Biochemist: The target is a CdiI C-terminal domain-containing protein from Pseudomonadota.

Target sequence: MSKFDILLDDSIFESEGEQVVLGSINIGDFQEKFYASLSYWDRNQYLSQWKLALERVLNGEPCSALVTTMYDPSKANFIFWWVLYVLEDEIYIQNHTLFLDEVDSPFNEFDLYSSIPDRKTQTEEGESISEWKVKMSAVKEFYDCYEVNDAKLMASDIC

Starting minibinder: MRIYDLAPGDIVKLYSSNRKDYVFAVVTDDDGNVFLYPVDDDDDDDFVPIPADHLGDSLHLERVR

Predicted starting complex, target first:
């Protein structure tokens, strides 16, 4: 039974001159940790973006993205994000860098999703691009629990 | 390629959503921290170097040189 989640820890560190919060993503049996920069977005902005990004795919959008590192787009060169591609009842997920000075249109942090490229499984050099997949139902289970978890996360933050 | 295999002076290509020809030099600062800095940019550019330890193993890297 594959599962999906994306979470932020309570732990805040200074890394390379910036404050970061430790996060994790689980996609089936795959797990990876990441540092989410707090230099521009706060913890709640990441959590809110993730909720809305998951709502997109659950409401029938063909793609979405979960930002794991966000910087001020007027000054920054890049962000990191997990791009979600919906194919029937499955979601294919890839970790990407997006370079903000190379977008065809001005990057708009309030319309991130226009910067999502077509899904590719190989580079132009023929190397495989790593991707993972889960069922849409696993994302729905997490999202439904995420709304309950918002209340529990607020209670956990109080405790 | 794993980030832990990077050495100063390596030239790598980082897979991205929107730029397929963007290459980086692996550099260190005076404290020994490892960063990726674009090869073709002016040294006076406003580019914020990418800290290597913030890259996940899931990000695709290719050694170009």
């Amino acid at each position: 039974m594959s599962k999906f989640d994306i979470l932020l820890d309570d732990s805040i560190f200074e890394s390379e001159g910036e404050q970061v919060v430790l996060g994790s993503i689980n996609i089936g049996d795959f797990q990876e940790k990441f540092y989410a920069s707090l230099s521009y977005w706060d913890r709640n902005q990441y959590l809110s973006q993730w909720k809305l990004a998951l709502e997109r795919v659950l409401n029938g959008e063909p793609c979405s993205a979960l930002v794991t590192t966000m910087y001020d787009p007027s000054k920054a060169n890049f962000i990191f994000w997990w791009v979600l591609y919906v194919l029937e009842d499955e979601i294919y997920i890839q970790n990407h860098t997006l370079f903000l000075d190379e977008v065809d249109s001005p990057f708009n942090e309030f319309d991130l999703y226009s910067s999502i490229p077509d899904r590719k499984t190989q580079t132009e050099e023929g190397e495989s691009i790593s991707e993972w997949k889960v069922k849409m139902s696993a994302v729905k289970e997490f999202y439904d629990c995420y709304e309950v978890n918002d209340a529990k996360l607020m209670a956990s933050d109080i405790c | 390629m794993r980030i832990y295999d990077l050495a100063p002076g390596d030239i790598v290509k980082l897979y991205s959503s929107n730029r397929k020809d963007y290459v980086f030099a692996v550099v260190t600062d005076d404290d020994g921290n490892v960063f990726l800095y674009p090869v073709d940019d002016d040294d006076d550019d406003d580019f914020v170097p990418i800290p290597a330890d913030h890259l996940g193993d899931s990000l695709h890297l290719e050694r170009v040189r």

Structural biologist: Every structure and outcome here is computed, and none rests on a binding measurement.

Biochemist: What do the binder mutations Y22->I and P51->E do?

Structural biologist: Computed binding stays about level, so the starting design stands. On strand 2, isoleucine keeps tyrosine's contact with target F99. Loop residue P51 rests against target E16, whereas glutamate only grazes it.

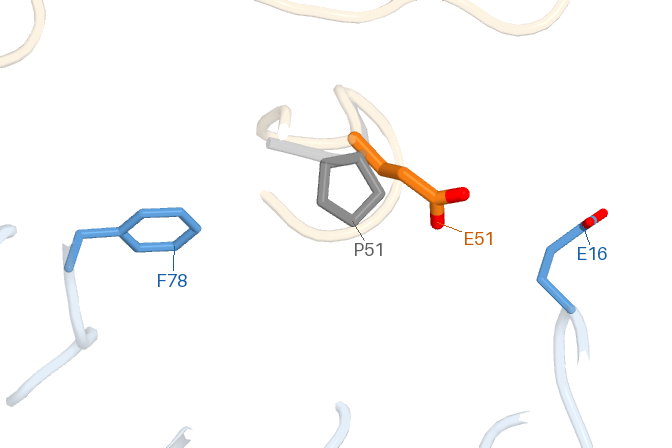
P51->E near target E16 and F78, with the old side chain gray, the new one orange and target residues blue. Throughout, dashed lines are the polar contacts of just the one model drawn; some don't hold up in repeat predictions, and the text doesn't count them.

Biochemist: And L14->W, S17->V and I50->W?

Structural biologist: They are expected to hurt badly. Originally L14 meets target T97, I50 meets target F78, and S17 hydrogen-bonds to target W81 and H96. The mutant cannot be placed reliably; the tryptophans may be too bulky, but no mutation is isolated.

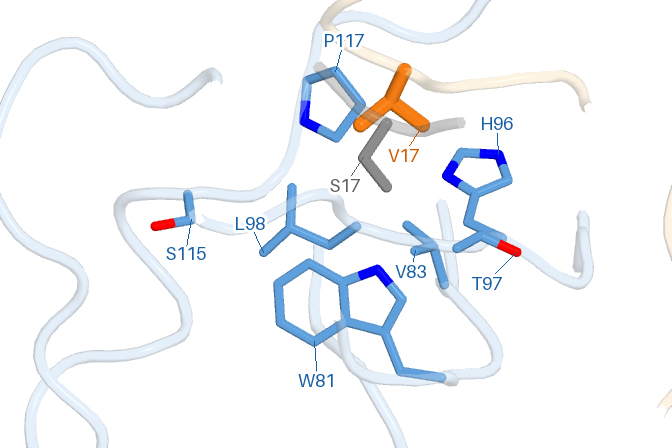
S17->V near target W81, H96 and T97.

Biochemist: What about S17->Y, Y22->L and F24->N?

Structural biologist: This mutant is inferior by the score. It removes the S17 hydroxyl and both strand 2 rings that touch target F99. Its placement is uncertain, so the new contacts are unknown.

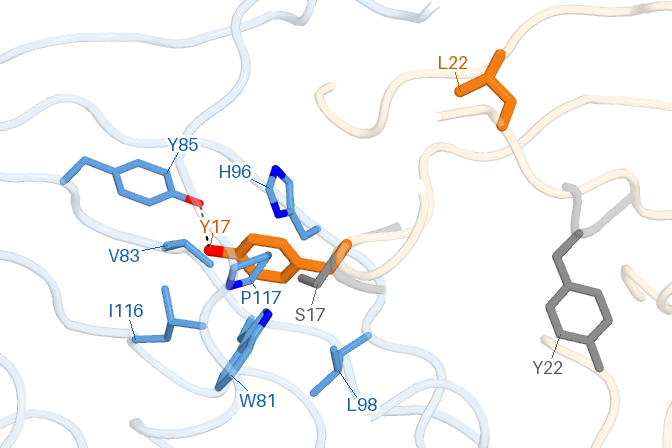
S17->Y and Y22->L, with target W81, H96 and L98.

Biochemist: Suppose Y22->L comes with L59->V?

Structural biologist: Predicted affinity hardly moves, and neither is kept. L22 loses target F99, though binder L14 gains it. Loop residue L59 spans target F80, N95 and H96, while the shorter valine reaches only N95, apparently at little cost.

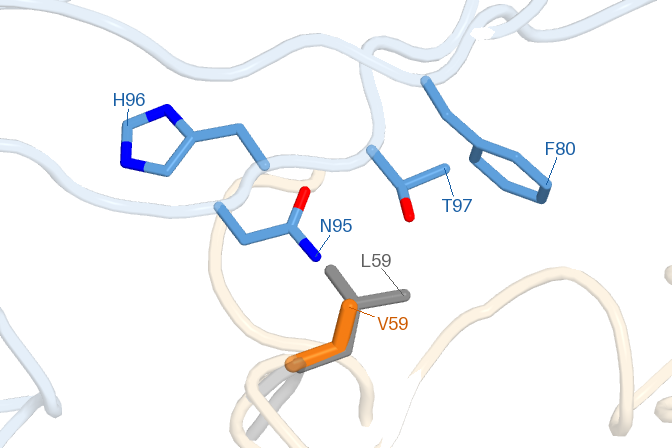
L59->V near target F80, N95 and H96.

Biochemist: How do the loop mutations N18->I and G56->T fare?

Structural biologist: Computed binding goes up, making this the best design so far. I18 gives up asparagine's hydrogen bond to the target F99 backbone and lies against target L98 and E102. G56 hardly reaches target E32, but threonine hydrogen-bonds to E32 and N95 and touches F34. Filling that space with a small polar side chain plausibly contributes.

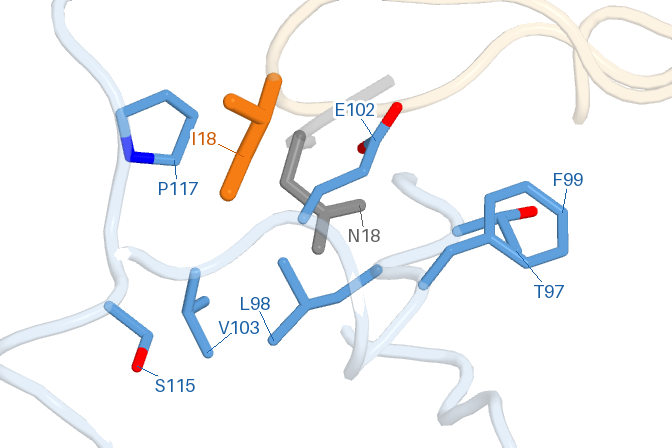
N18->I near target L98, F99 and E102.

Biochemist: On that background, what of P51->V, S58->M and H60->V?

Structural biologist: They are expected to reduce affinity sharply, and no dependable binding arrangement emerges. P51 touches target E16 and Y71, and H60 only brushes target S128. S58 hydrogen-bonds to target E32 and N95 beside W82 and W132. Methionine lacks its hydroxyl, which may explain part of the loss.

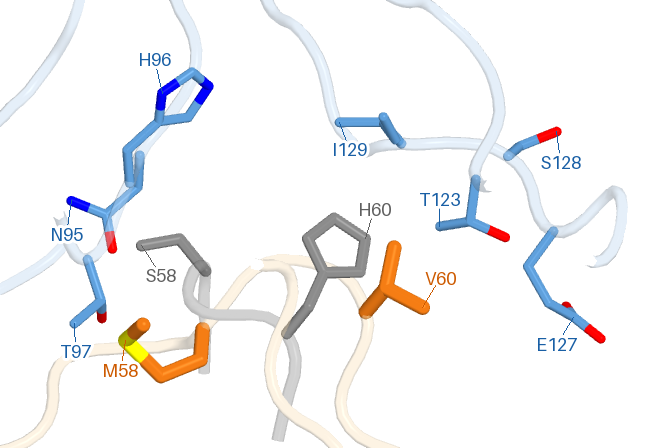
S58->M and H60->V, with target N95, H96 and S128.

Biochemist: And Y15->F with S58->D?

Structural biologist: Computed binding goes down. In its loop, F15 keeps target T123 and adds I129. D58 still hydrogen-bonds to target N95, but loses serine's bonds to E32 and puts a negative charge beside that glutamate, so repulsion is a likely contributor.

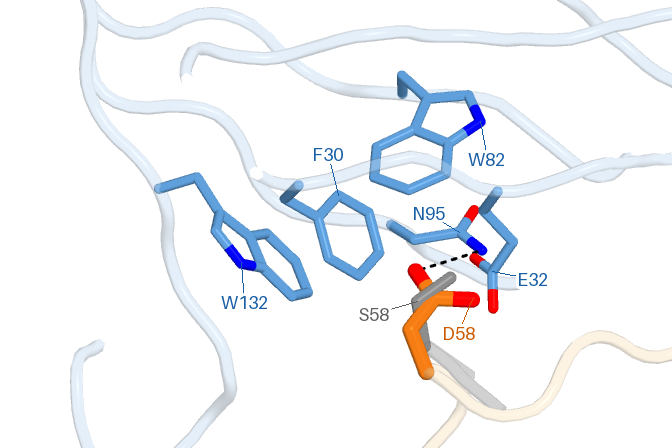
S58->D near target E32, W82 and N95.

Biochemist: What happens with M1->Y and P51->L?

Structural biologist: The score is essentially unchanged, so neither carries forward. At the binder's N-terminus, tyrosine adds target L22 and F34 to methionine's K33 and Y35. L51 keeps target E16 but loses Y71, and binder H54 loses target T69 and F80, perhaps offsetting the gains.

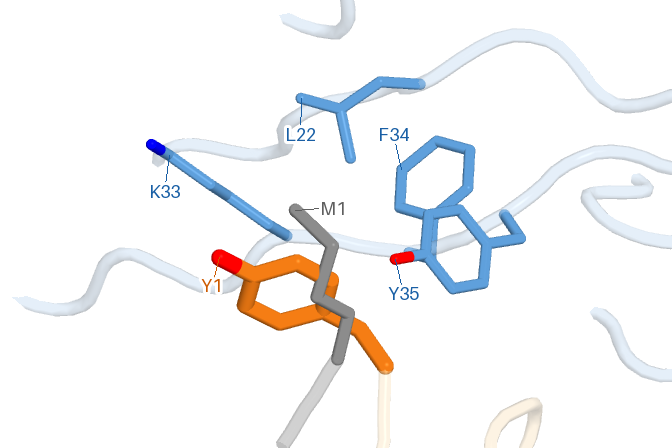
M1->Y near target L22, K33, F34 and Y35.

Biochemist: What about the loop mutations K20->P and L55->W?

Structural biologist: The mutant is far inferior by the score and has no trustworthy placement. The K20 backbone hydrogen-bonds to target E102, and L55 skims target F80. Proline lacks a backbone NH and tryptophan needs room, so either could be responsible.

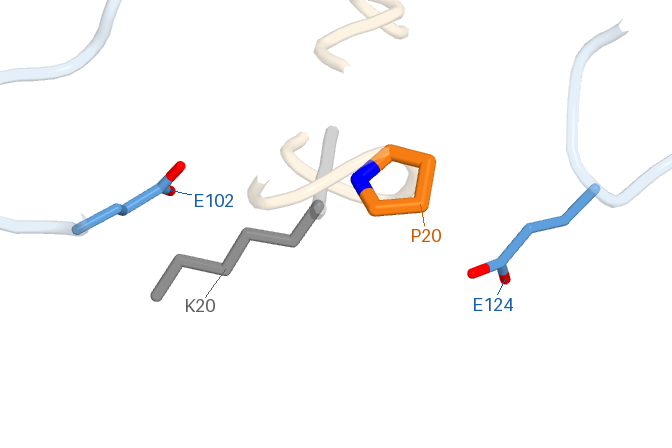
K20->P near target E102 and E124.

Biochemist: And S17->L, V48->Q and H54->F, all in loops?

Structural biologist: Together they are expected to enhance affinity, and this becomes the best design so far. S17 by now touches only target H96; leucine adds P117 and K120, with a backbone hydrogen bond to K120. Q48 keeps valine's backbone bond to target K75 and reaches Y71 and F78. F54 trades histidine's hydrogen bond to target E18 for wider contact, adding V20 and S37 to Y35, T69 and F80. That largely nonpolar patch plausibly suits phenylalanine, though the credit is shared.

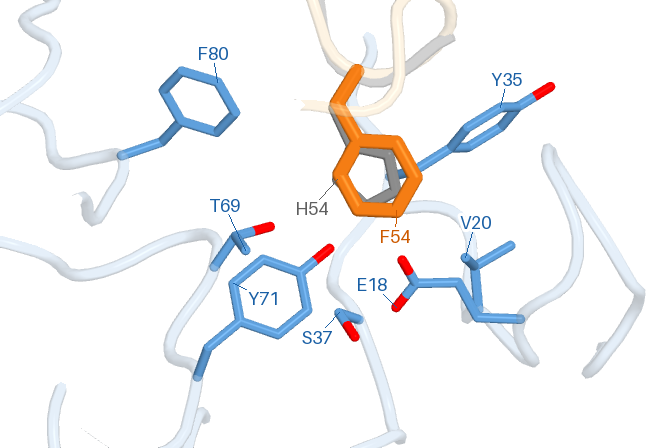
H54->F near target V20, Y35, T69 and F80.

Biochemist: What do M1->L, D41->Y and T56->Q do?

Structural biologist: They are expected to hurt. Y41 hydrogen-bonds to target N77 and D101, where aspartate had no lasting contact. However, L1 loses target K33 and Y35, and Q56 keeps the bond to target N95 but not to E32. Those losses may outweigh the gain.

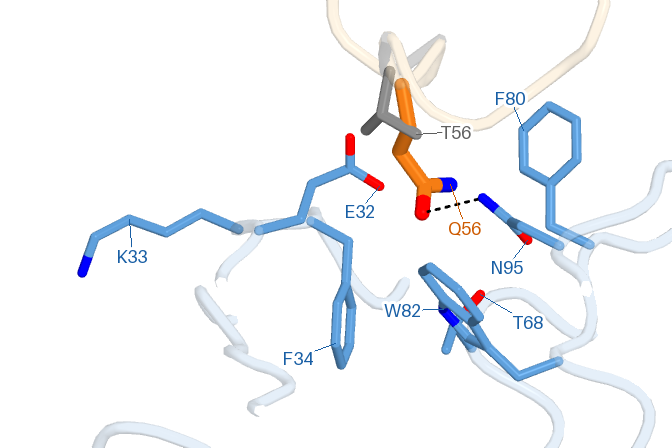
T56->Q near target E32, F34 and N95.

Biochemist: How about R19->N, Y22->L and H60->T?

Structural biologist: Predicted binding goes down. N19 swaps arginine's contact with target E102 for a hydrogen bond to K120. L22 keeps target F99 but loses the bond to D101, and T60 loses the bond to target E127. Each retreats from an acidic residue, which may add up.

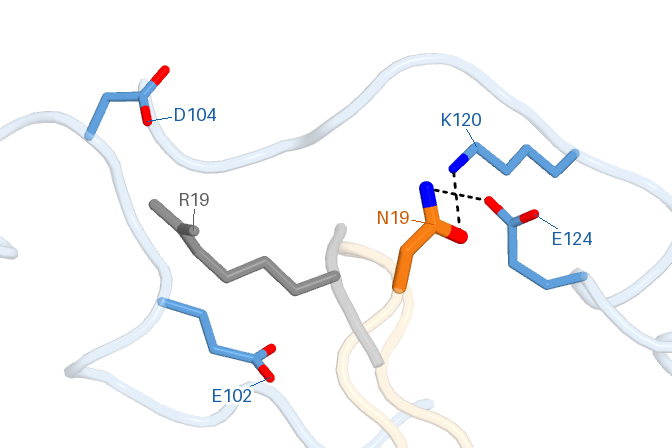
R19->N near target E102 and K120.

Biochemist: And R19->K with I50->M?

Structural biologist: No real change in affinity is expected, and the best design so far stands. Lysine preserves the positive charge and the contact with target E102. Methionine keeps target F78 and F80 and adds F99, without evident benefit.

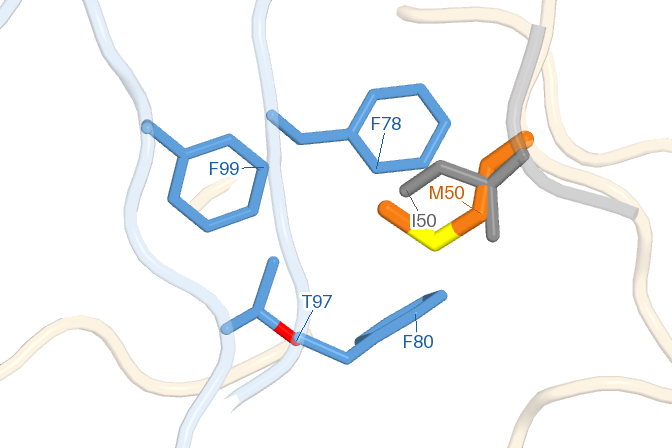
I50->M near target F78, F80 and F99.

Biochemist: What about L14->N and L59->M?

Structural biologist: The pair is inferior by the score. On strand 1, N14 still touches target F99, but a polar amide probably suits that ring less than leucine does. M59 loses target H96, although V59 lost it too with little apparent effect.

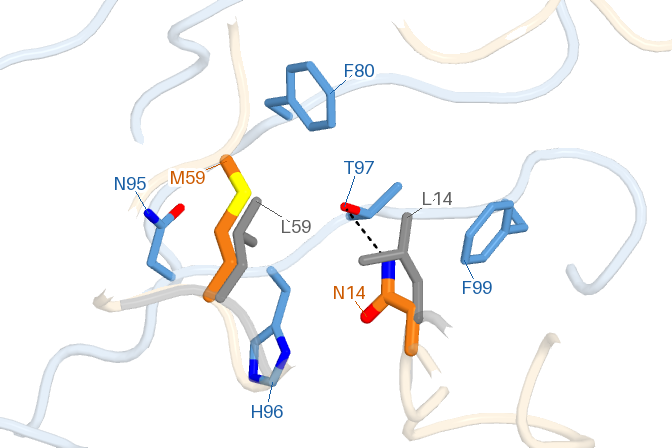
L59->M and L14->N, with target F80, N95, H96 and F99.

Biochemist: What comes of F35->Y, F47->L, A52->S and S58->P?

Structural biologist: Computed binding falls steeply. Binder Y35, on strand 3, and S52 gain hydrogen bonds to target E16. But L47 loses target K75 and A76 while gaining F99, and P58, still beside target W82 and W132, loses serine's bonds to E32 and N95. Losing the hydroxyl at 58 is again a suspect.

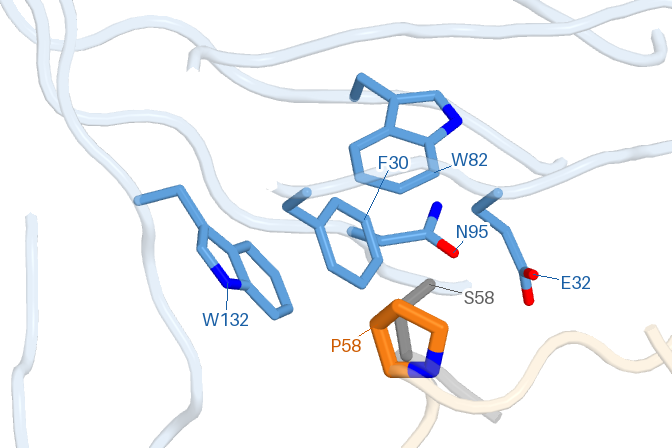
S58->P near target E32, W82, N95 and W132.

Biochemist: And Y22->K, N33->R and D53->K?

Structural biologist: Predicted affinity is about the same, so none is kept. K22 forms a salt bridge with target D101, and K53 replaces a like-charge pairing with salt bridges to target E16 and E18. On strand 3, R33 loses asparagine's bond to the target G17 backbone. Binder V34, F35 and P51 also let go of target E16, possibly cancelling the benefit.

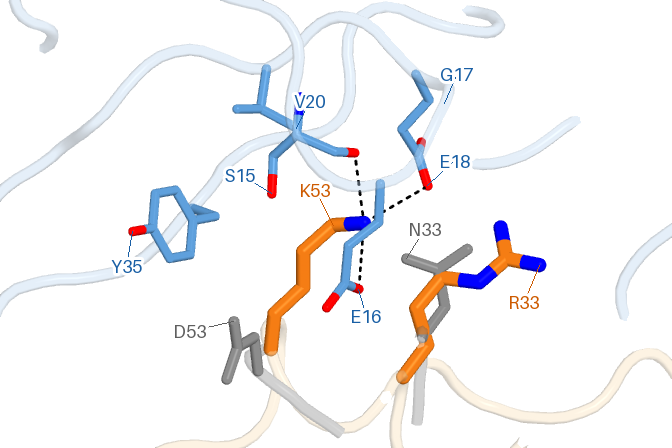
D53->K and N33->R, with target E16, G17 and E18.

Biochemist: What of L14->I, Y22->R, N33->R and H60->Q?

Structural biologist: This mutant is superior by the score and becomes the best design so far. I14 and R22 both retain target F99, and R22 replaces tyrosine's hydrogen bond with salt bridges to target D101 and E102. R33 lies against target E16 and G17. Q60 exchanges the bond to target E127 for bonds to the N95 and S130 backbones. Charge pairing and backbone anchoring may both help, but their shares are unknown.

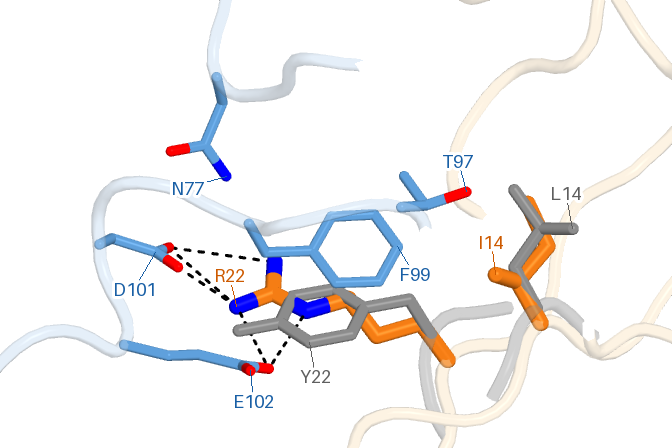
Y22->R and L14->I, with target F99, D101 and E102.

Biochemist: How do I18->A, R19->N, P49->G and L55->Y fare?

Structural biologist: They are expected to hurt severely. The binder shifts on the target: A18 loses target P117, N19 only skims E102, and Y55 loses F80. G49 grazes target F78 as proline does, but may loosen its loop.

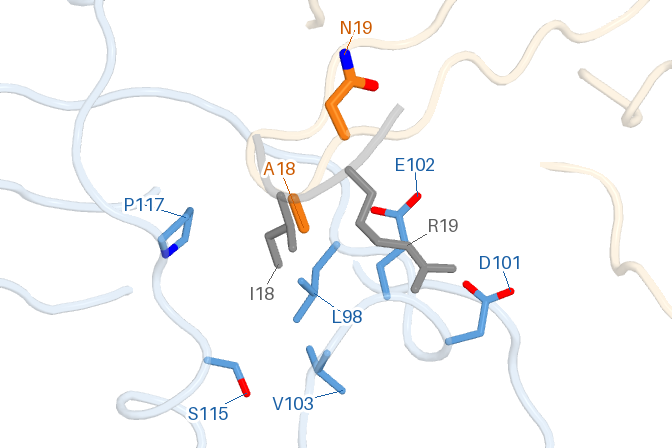
I18->A and R19->N, with target E102 and P117.

Biochemist: And D53->E, T56->Q and D57->P?

Structural biologist: Computed binding goes down, so these are dropped. E53 keeps aspartate's contacts, including the like charge near target E16. Both Q56 and P57 lose hydrogen bonds to target E32, a likely reason.

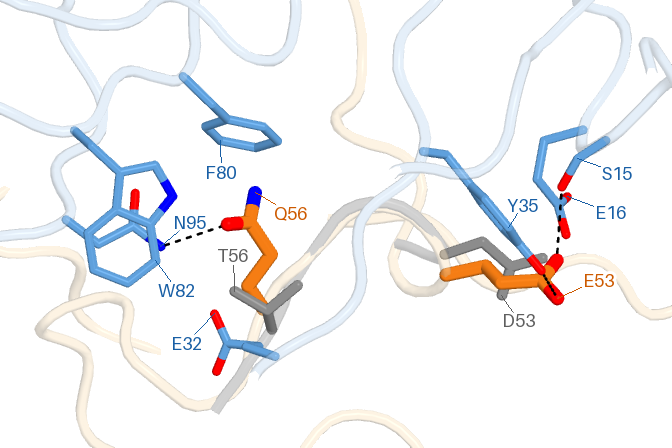
T56->Q and D53->E, with target S15, E16, E32 and N95.

Biochemist: Which design is best overall?

Structural biologist: The one carrying L14->I, S17->L, N18->I, Y22->R, N33->R, V48->Q, H54->F, G56->T and H60->Q. It is far superior to the start by the score, and its interface is predicted with confidence.

Final sequence: MRIYDLAPGDIVKIYSLIRKDRVFAVVTDDDGRVFLYPVDDDDDDDFQPIPADFLTDSLQLERVR

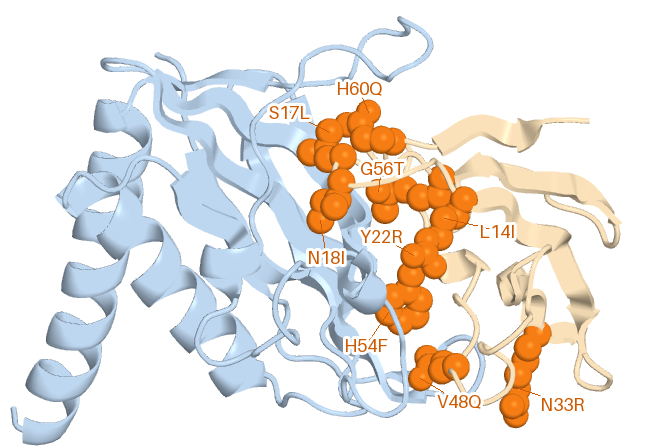
The final complex, with the target pale blue, the binder pale orange and side chains that differ from the start as orange spheres.

Biochemist: What does this target want from a binder?

Structural biologist: The predictions favor small hydroxyl side chains at binder 56 and 58, bonding to target E32 and N95, with the backbone at 57 also holding E32. They favor phenylalanine at 54 against target V20, Y35 and F80, and aliphatic residues at 14, 17 and 18 around target F99, H96 and P117. Target D101 and E102 appear to suit arginine at 22 and a positive residue at 19, while glutamines at 48 and 60 supply hydrogen bonds.

Since mutations always come in groups, these preferences are inferences. The predictions argue against replacing S58, lengthening T56 to glutamine, putting asparagine at 14 or 19, proline at 20 or 57, or large aromatics at 14, 50 or 55. Extra contacts or salt bridges are not always expected to help, especially when others are lost in exchange.